Fitting a nanobody to a plaice peptidoglycan recognition protein

A sheet of mostly nonpolar side chains, bordered by charged residues and exposed backbone, poses two chemical problems: a binder has to cover the greasy surface, and it has to replace the hydrogen bonds that water makes around the rim. This site belongs to a peptidoglycan recognition protein family domain-containing protein from the plaice, Pleuronectes platessa, and the binder is a 121-residue nanobody. All structures and effects described here are predictions from a structural model, plausible but not verified by measurement.

Target sequence: MEQNVKIVSRAQWQAAPPKQRERLKSLARRVVIHHTATPSCRGLKKCKEQIFSIQRGHMTERGFSDIGYNFLVEGGGIVFEGRGWGVVGAHSKGNNHDSLGIAFIGNFNMGNLSRKSGIPLPGRRNGNRCC

Starting nanobody: EVQLVESGGGLVQPGGSLRLSCAASGRTFSTLFYGWFRQAPGKGRELVASISGSGDNTYYPDSVEGRFTISRDNAKRMVYLQMNSLRAEDTAVYYCAALVLPTLSSFKRYWGQGTQVTVSS

Predicted starting complex, target first:
């Protein structure tokens, strides 16, 4: 059984407007999977609070124009709009202009993610250990 | 165009164990995660385990933490739920689900048809 996924909009989690927005010049060619390295959350209310905090940290402490990820996902499969489709993210140095950044909310620190050769683990670019 | 088929449900005594299987087929650009959900009569569908498409990240609610384990076998395109120390409140229909990107322009969720798990003396 197939189902369209309702994405929790920026308005629903009360995102601050982006300082600026750069559109992708071509369709994204790949997805880069991250985790936020923040406390995990479940459900709409708790995760809205976490995402709001992540955006604030990205914009005030890292100087990003917006939350760095295109989308965020919590452990139950709720999808949250970050920068959205077709926008250059700030999630993977050297790869932002041709990829979608999707972050799982939480700290999934066990070396599995760091051992995965296909997923970059940027240093301190966004105020958490991942991305 | 992902298809999910659950198996392995049945009747089991309290304290027993059961392993559910989910066979995934079809093509997609990326699978973000697989999940097991359950629905008891008269209740909403709730998550009991999820695993990232890479297999590196798992999540469990407190109600099953330490008792349930999700895993996957990429070569066989299988997702498993090992359920130990089963209790009467675990009685439900269990659904396999996948969150996917069919293309890099939309999200889709797929559900299996469900398998019944009954925990009873």
């Amino acid at each position: 059984m197939e189902q369209n996924v309702k994405i929790v909009s920026r308005a629903q989690w009360q995102a601050a407007p982006p300082k600026q927005r750069e559109r992708l010049k071509s369709l994204a060619r790949r997805v880069v999977i991250h985790h936020t390295a923040t406390p995990s959350c479940r459900g709409l209310k708790k995760c809205k609070e976490q995402i709001f905090s992540i955006q604030r940290g990205h914009m005030t402490e890292r100087g990003f124009s917006d939350i760095g990820y295109n989308f965020l996902v919590e452990g139950g499969g709720i999808v949250f709009e970050g920068r959205g489709w077709g926008v250059v993210g700030a999630h993977s140095k050297g790869n932002n202009h041709d990829s979608l950044g999707i972050a799982f909310i939480g700290n999934f620190n066990m070396g599995n993610l760091s051992r995965k050769s296909g997923i970059p683990l940027p240093g301190r670019r966004n105020g958490n250990r991942c991305c | 165009e992902v298809q999910l088929v659950e198996s392995g449900g049945g009747l089991v005594q309290p304290g027993g164990s059961l392993r559910l299987s989910c066979a995934a087929s079809g093509r997609t650009f990326s699978t973000l995660f697989y999940g097991w959900f359950r629905q008891a009569p008269g209740k909403g569908r709730e998550l009991v385990a999820s695993i990232s498409g890479s297999g590196d990240n798992t999540y469990y609610p407190d109600s099953v933490e330490g008792r349930f384990t999700i895993s996957r076998d990429n070569a066989k395109r299988m997702v498993y739920l090992q359920m130990n120390s089963l209790r009467a409140e675990d009685t439900a229909v269990y659904y396999c689900a996948a969150l996917v990107l069919p293309t890099l322009s939309s999200f889709k969720r797929y559900w299996g048809q469900g398998t019944q798990v009954t925990v009873s003396s």

At the start, the nanobody's CDR3 loop covers target Val5, Ile7, Val79 and Trp85 and pairs with the target's N-terminal strand, while CDR1 and CDR2 reach target Gly75 to Gly77, Phe104 and Phe108. Each variant is made from the current lead, initially this design. Edited residues always belong to the nanobody.

Variant 1 is Phe29→Ile/Phe107→Leu/Lys108→Phe. Phe29 in CDR1 rests on target Val31. In CDR3, Phe107 fills the patch formed by target Val5, Ile7, Phe71, Val79, Trp85 and Ile102, and Lys108 makes a salt bridge with target Glu2 and a hydrogen bond to Asn4. When these edits are introduced, the predicted complex is far weaker. No reliable pose emerges. Losing the lysine's polar bonds may contribute, but the edits cannot be separated.

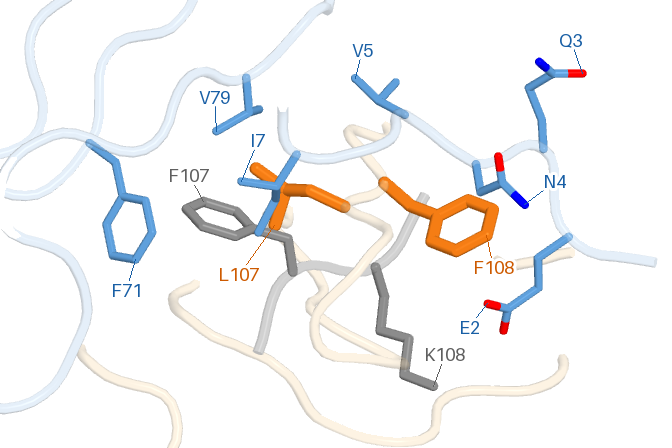
Phe107→Leu/Lys108→Phe near target Glu2, Asn4, Val5 and Val79, with old side chains gray, new ones orange and target residues blue. These views use one predicted model apiece and draw its polar contacts as dashes; some don't hold up in repeat predictions, and the text doesn't count them.

Variant 2 is Phe33→Tyr/Ser105→Lys/Phe107→Leu. Phe33 in CDR1 lies against target Val73, Gly76 and Gly77, Ser105 in CDR3 grazes target Trp85, and Phe107 occupies its nonpolar patch. Our calculations indicate that the combination disfavors complex formation. Tyr33 loses target Gly76, Lys105 reaches target Leu27, and Leu107 retains target Val5, Ile7 and Trp85. Which change carries the cost is unresolved.

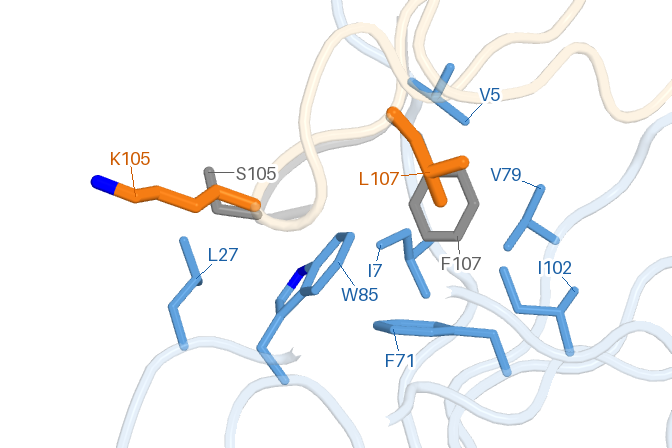
Phe107→Leu/Ser105→Lys with target Val5, Ile7, Leu27 and Trp85.

Variant 3 is Asp56→Ser/Phe107→Met. Asp56 in CDR2 only brushes target Asn112 and Lys116, whereas Phe107 is well embedded. What the pair does in the model is leave binding about as it was, so the current lead stands. Ser56 grazes target His35, and Met107 keeps target Val5, Phe71, Val79 and Trp85, suggesting that a flexible nonpolar chain can replace the ring.

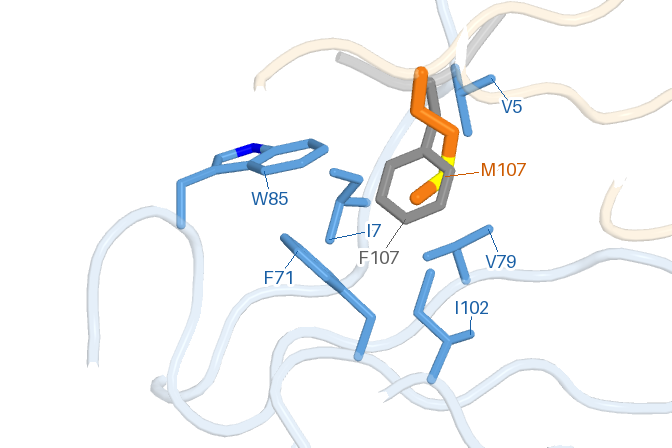
Phe107→Met among target Val5, Phe71, Val79 and Trp85.

Variant 4 is Asp56→Ser/Arg109→Trp. Asp56 is peripheral, while Arg109 in CDR3 pairs its backbone with target Gln3, touches Val5 and hydrogen-bonds to the Gly77 backbone. The edits weaken predicted binding. Trp109 preserves those contacts and Ser56 meets target Leu113, but the nanobody shifts, gaining contacts elsewhere while its Leu32, Phe33 and Leu47 leave target Ile102, Val73 and Gly76. Since Ser56 appeared in a neutral variant, the bulky indole is the likelier cause.

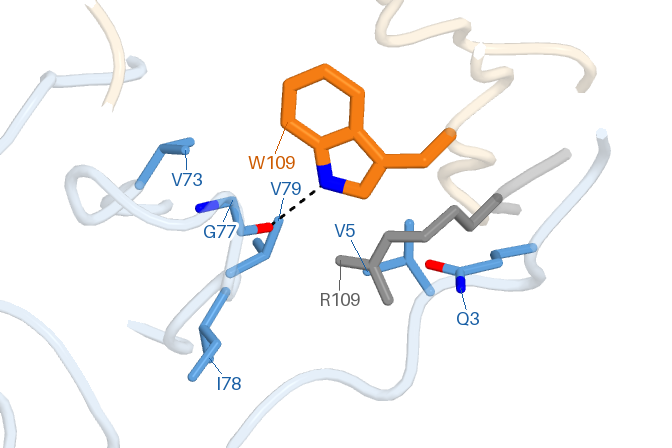
Arg109→Trp beside target Gln3, Val5 and Gly77.

Variant 5 is Thr58→Tyr, at a CDR2 position that skims target Phe108. When it is introduced, the modelled complex is tighter, and this becomes the current lead. Tyr58 makes only light contact with target Phe108 and Asn109, and a shift in pose takes nanobody Phe33 off target Val73 and onto Gly75. The gain may be indirect, as the tyrosine's own contacts hardly explain it.

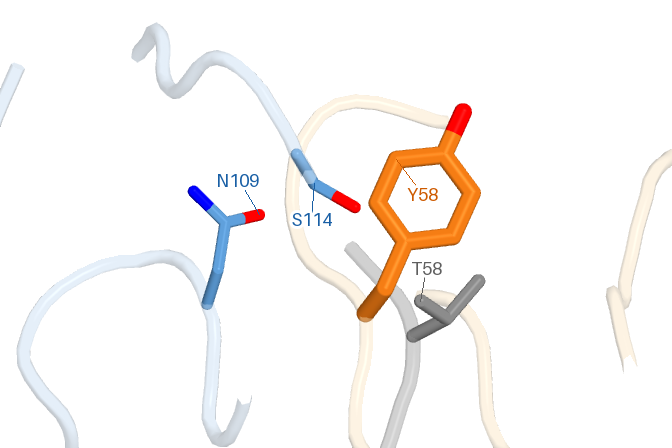
Thr58→Tyr with target Asn109 and Ser114.

Variant 6 is Asp56→Thr/Leu104→Thr. Asp56 now grazes target Phe108, and Leu104 in CDR3 nestles against target Ala28 to Val31 and Leu100. The calculations indicate that the pair disfavors complex formation. The pose moves, Thr56 has no lasting partner, and Thr104 merely brushes target Trp85. A short, polar side chain probably cannot replace the leucine's packing.

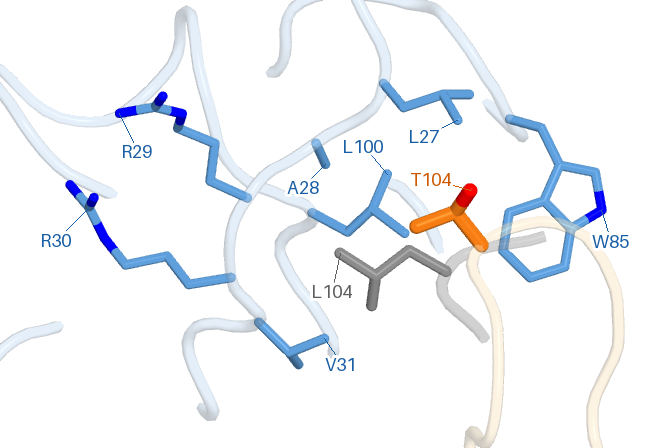
Leu104→Thr near target Ala28, Arg29, Arg30 and Leu100.

Variant 7 is Phe29→His/Thr31→Asn/Tyr58→Lys. Phe29 leans on target Arg30 and Val31, Thr31 in CDR1 grazes target Ile33, and Tyr58 skims target Phe108 and Asn109. What these edits do, basically, is leave predicted binding as it was, and they are not kept. His29 and Lys58 lightly touch target Arg29 and Phe108 respectively, and Asn31 has no stable contact. Neither original ring appears essential.

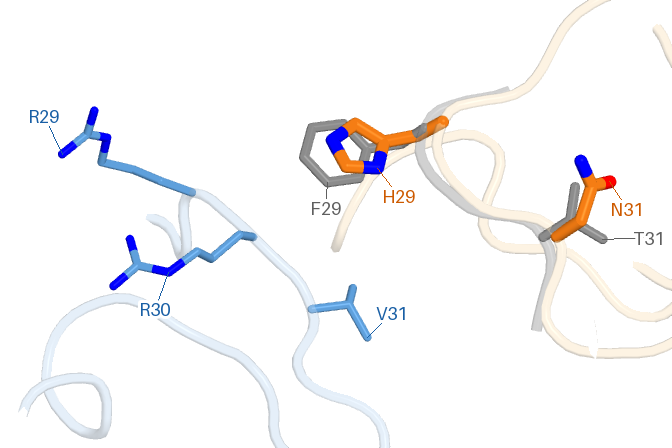
Phe29→His/Thr31→Asn beside target Arg29, Arg30 and Val31.

Variant 8 is Phe33→Tyr/Tyr110→Ser. Phe33 covers target Gly75 to Gly77 and Phe104, and Tyr110 in CDR3 both lies against and hydrogen-bonds to target Glu2. The pair weakens computed binding. Tyr33 bonds to the target Gly75 backbone but leaves Gly76 and Gly77. Ser110 scarcely reaches target Glu2, and nanobody Lys108 loses its salt bridge, so a looser hold on that glutamate may be part of the cost.

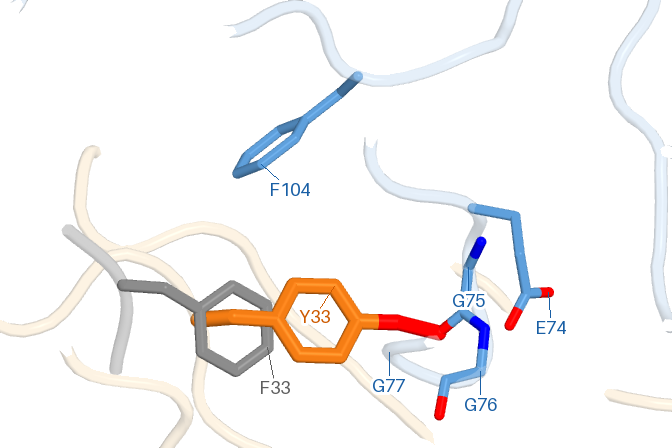
Phe33→Tyr with target Gly75, Gly76, Gly77 and Phe104.

Variant 9 is Phe33→Leu/Asp56→Thr, replacing the same ring over the target's glycines and the aspartate near target Phe108. With both introduced, the predicted complex is tighter, and the variant becomes the current lead. Leu33 keeps target Gly75 and Phe104, Thr56 meets target Ile119, and in the shifted pose nanobody Phe107 gains a backbone hydrogen bond with target Val5. A smaller side chain and one less charge may ease the fit, though neither edit is isolated.

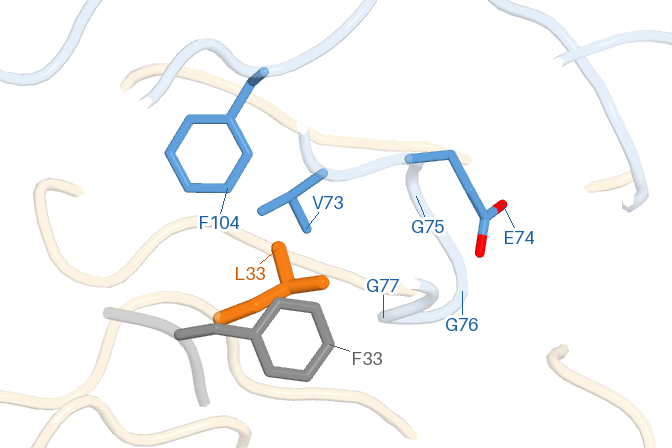
Phe33→Leu near target Val73, Gly75 and Phe104.

Variant 10 is Leu32→Trp/Ile51→Met. Leu32 in CDR1 lightly touches target Ile33, Ile102 and Phe104, and Ile51 in CDR2 has no regular target partner. Our calculations indicate that these edits strongly disfavor complex formation. Trp32 presses against those residues and target Val73, while Met51 stays unengaged. The pose shifts, however, pulling nanobody Leu33 off target Gly75 and nanobody Leu99 off Val73. The indole may act as a wedge, or the methionine may disturb the nanobody's own packing.

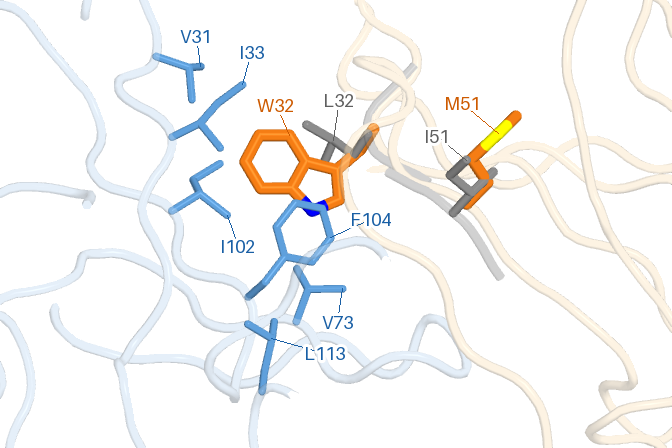
Leu32→Trp/Ile51→Met with target Ile33, Val73, Ile102 and Phe104.

Variant 11 is Ser50→Tyr/Tyr58→Arg/Phe107→Asp. Ser50 in CDR2 hydrogen-bonds to the target Gly75 backbone, Tyr58 rests on target Asn109, and Phe107 fills the patch around target Val79. What the combination does is sharply reduce expected binding. The model finds no dependable pose. Burying a carboxylate among nonpolar side chains is probably costly, and Tyr50 may add crowding.

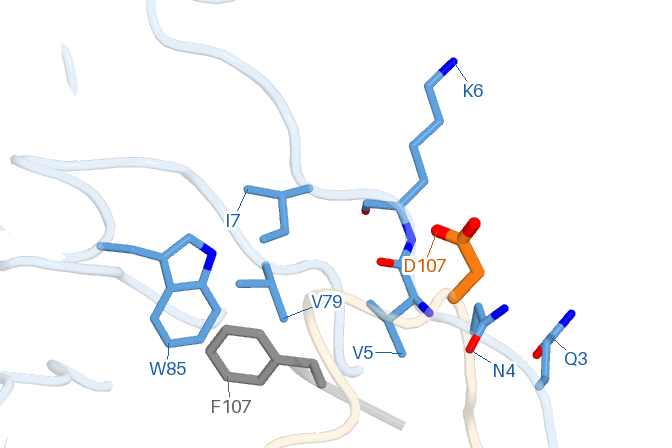
Phe107→Asp, laid onto the earlier design's pose, among target Val5, Ile7, Val79 and Trp85.

Variant 12 is Ser52→Glu/Tyr58→Thr/Phe107→Leu. Ser52 in CDR2 touches target Phe104, Tyr58 touches target Asn109, and Phe107 has its nonpolar contacts and backbone bond to target Val5. The edits strengthen predicted binding, and all pass into the current lead. Glu52 keeps target Phe104 and adds packing and a hydrogen bond with His35. Thr58 grazes target Phe108, Leu107 holds target Val5, Ile7, Val79 and Trp85 without the backbone bond, and nanobody Leu101 gains target Val31 and Leu100. The histidine bond is a plausible contributor, and leucine evidently suffices at 107 in this setting.

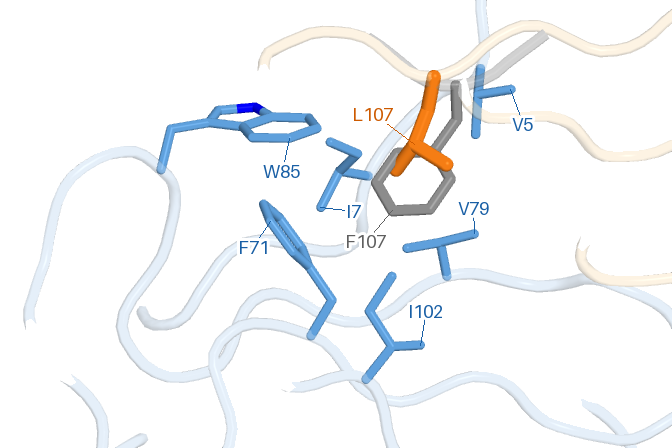
Phe107→Leu among target Val5, Ile7, Val79 and Trp85.

Variant 13 is Asn57→Arg. This CDR2 asparagine hydrogen-bonds to target His35 and lies against Phe108. When arginine is introduced, the modelled complex is far weaker. Arg57 keeps both partners and adds target Leu113, but the pose moves and nanobody Leu101 loses target Leu100 and Ile102. Accommodating the long, charged chain seems to cost packing elsewhere.

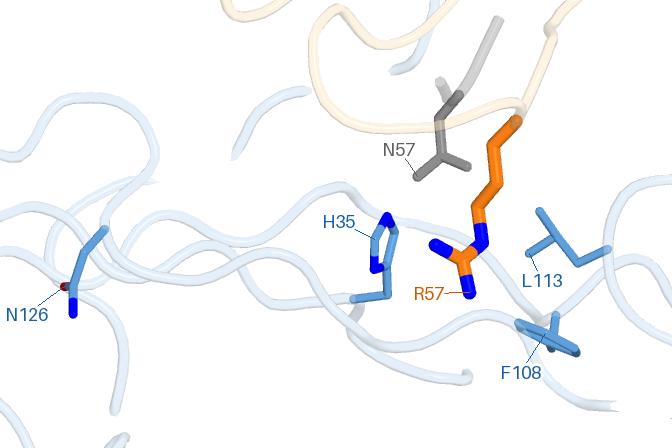
Asn57→Arg with target His35, Phe108 and Leu113.

Variant 14 is Ser30→Thr, in CDR1, where the serine brushes target Val31. The calculations indicate that it is roughly neutral toward complex formation, and it is not kept. Thr30 makes the same faint contact, so its extra methyl group probably buries little.

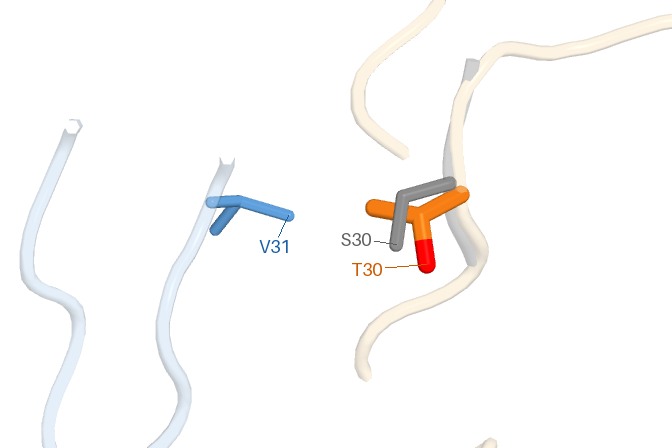
Ser30→Thr beside target Val31.

Variant 15 is Ser50→Asn, replacing the serine bonded to the target Gly75 backbone. What it does, basically, is leave computed binding as it was, and the current lead stays. Asn50 bonds to the backbone of target Gly75 and Gly76, while nanobody Leu107 loses target Val79. The added bond may only repay the lost packing and displaced water.

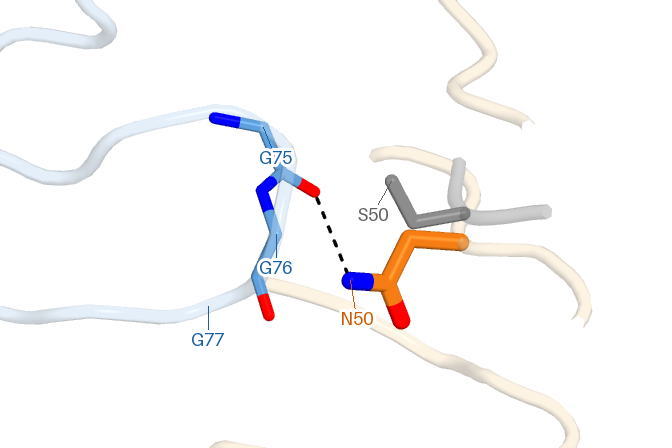
Ser50→Asn next to target Gly75, Gly76 and Gly77.

Variant 16 is Arg109→Ile/Tyr110→Leu. Arg109 engages target Gln3, Val5 and Gly77, and Tyr110 bonds to target Glu2. The pair greatly weakens predicted binding, leaving no trustworthy pose. Neither new side chain can form hydrogen bonds, which probably undermines the grip on the target's N-terminal strand.

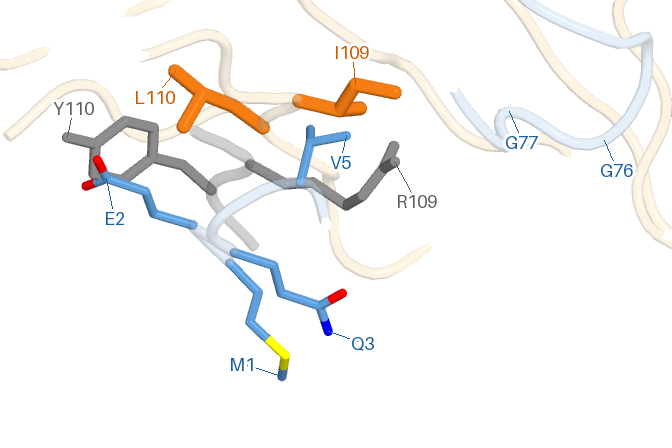
Arg109→Ile/Tyr110→Leu with target Glu2, Gln3, Val5 and Gly77.

Variant 17 is Leu32→Pro/Asn57→Leu/Leu104→Ile. Leu32 touches target Ile102, Asn57 engages target His35 and Phe108, and Leu104 lies along target Ala28 to Arg30. When these edits are introduced, the complex is expected to be far weaker. Its geometry is uncertain. Proline could distort CDR1, Leu57 cannot make the side-chain bond to the histidine, and a β-branched Ile104 may fit poorly.

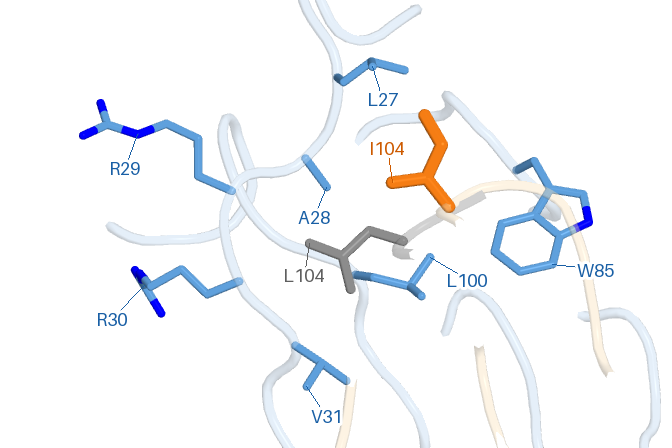
Leu104→Ile, laid onto the earlier design's pose, near target Ala28, Arg29 and Arg30.

Variant 18 is Phe29→Leu/Ser106→Arg. Phe29 rests on target Val31, and Ser106 in CDR3 grazes target Trp85. Our calculations indicate that the pair is about neutral toward complex formation, so it is not carried forward. Leu29 has no persistent contact and Arg106 still only skims the tryptophan, suggesting that both positions are peripheral.

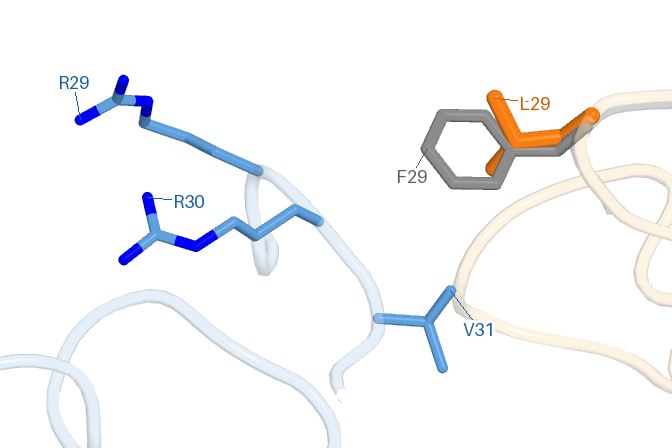
Phe29→Leu near target Arg29, Arg30 and Val31.

The best design overall is variant 12, with a confidently modelled interface and far better predicted binding than the start. It carries Phe33→Leu/Ser52→Glu/Asp56→Thr/Phe107→Leu, with position 58 back at threonine.

Final nanobody: EVQLVESGGGLVQPGGSLRLSCAASGRTFSTLLYGWFRQAPGKGRELVASIEGSGTNTYYPDSVEGRFTISRDNAKRMVYLQMNSLRAEDTAVYYCAALVLPTLSSLKRYWGQGTQVTVSS

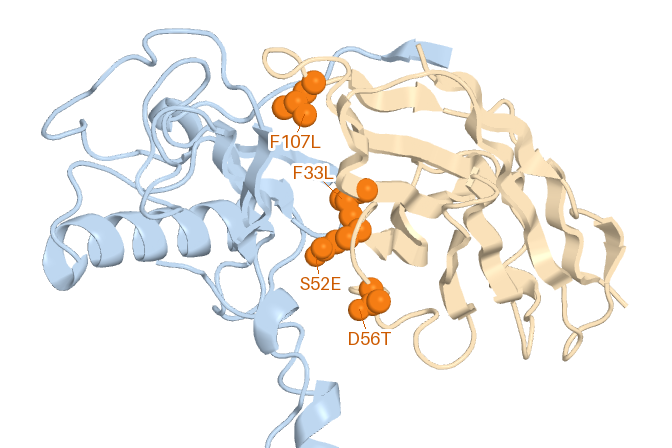
The whole final complex, with the target pale blue, the nanobody pale orange and side chains that differ from the start as orange spheres.

The predictions favor a nonpolar center of moderately sized side chains. Nanobody Leu99 and Leu107 cover the patch around target Val5 and Val79, Leu101 and Leu104 cover target Ala28 to Val31, and Leu32 and Leu33 meet target Ile102 and Phe104. Position 107 can also accommodate phenylalanine or methionine.

Around the rim they favor polar partners: nanobody Lys108 and Tyr110 for target Glu2, Arg109 and Trp111 paired with the target's N-terminal backbone, serine or asparagine at 50 for target Gly75, and Glu52 with Asn57 for target His35. Nanobody positions 29, 30, 31 and 106 appear tolerant of the edits tried.

The predictions argue directly against arginine at nanobody position 57. Less certainly, because the edits came in combinations, they argue against tryptophan at 32 or 109, tyrosine at 33 or 50, threonine at 104, aspartate at 107, and removing the side-chain bonds made by 108 to 110. They favor preserving the fit of the whole interface over adding contacts at a single residue.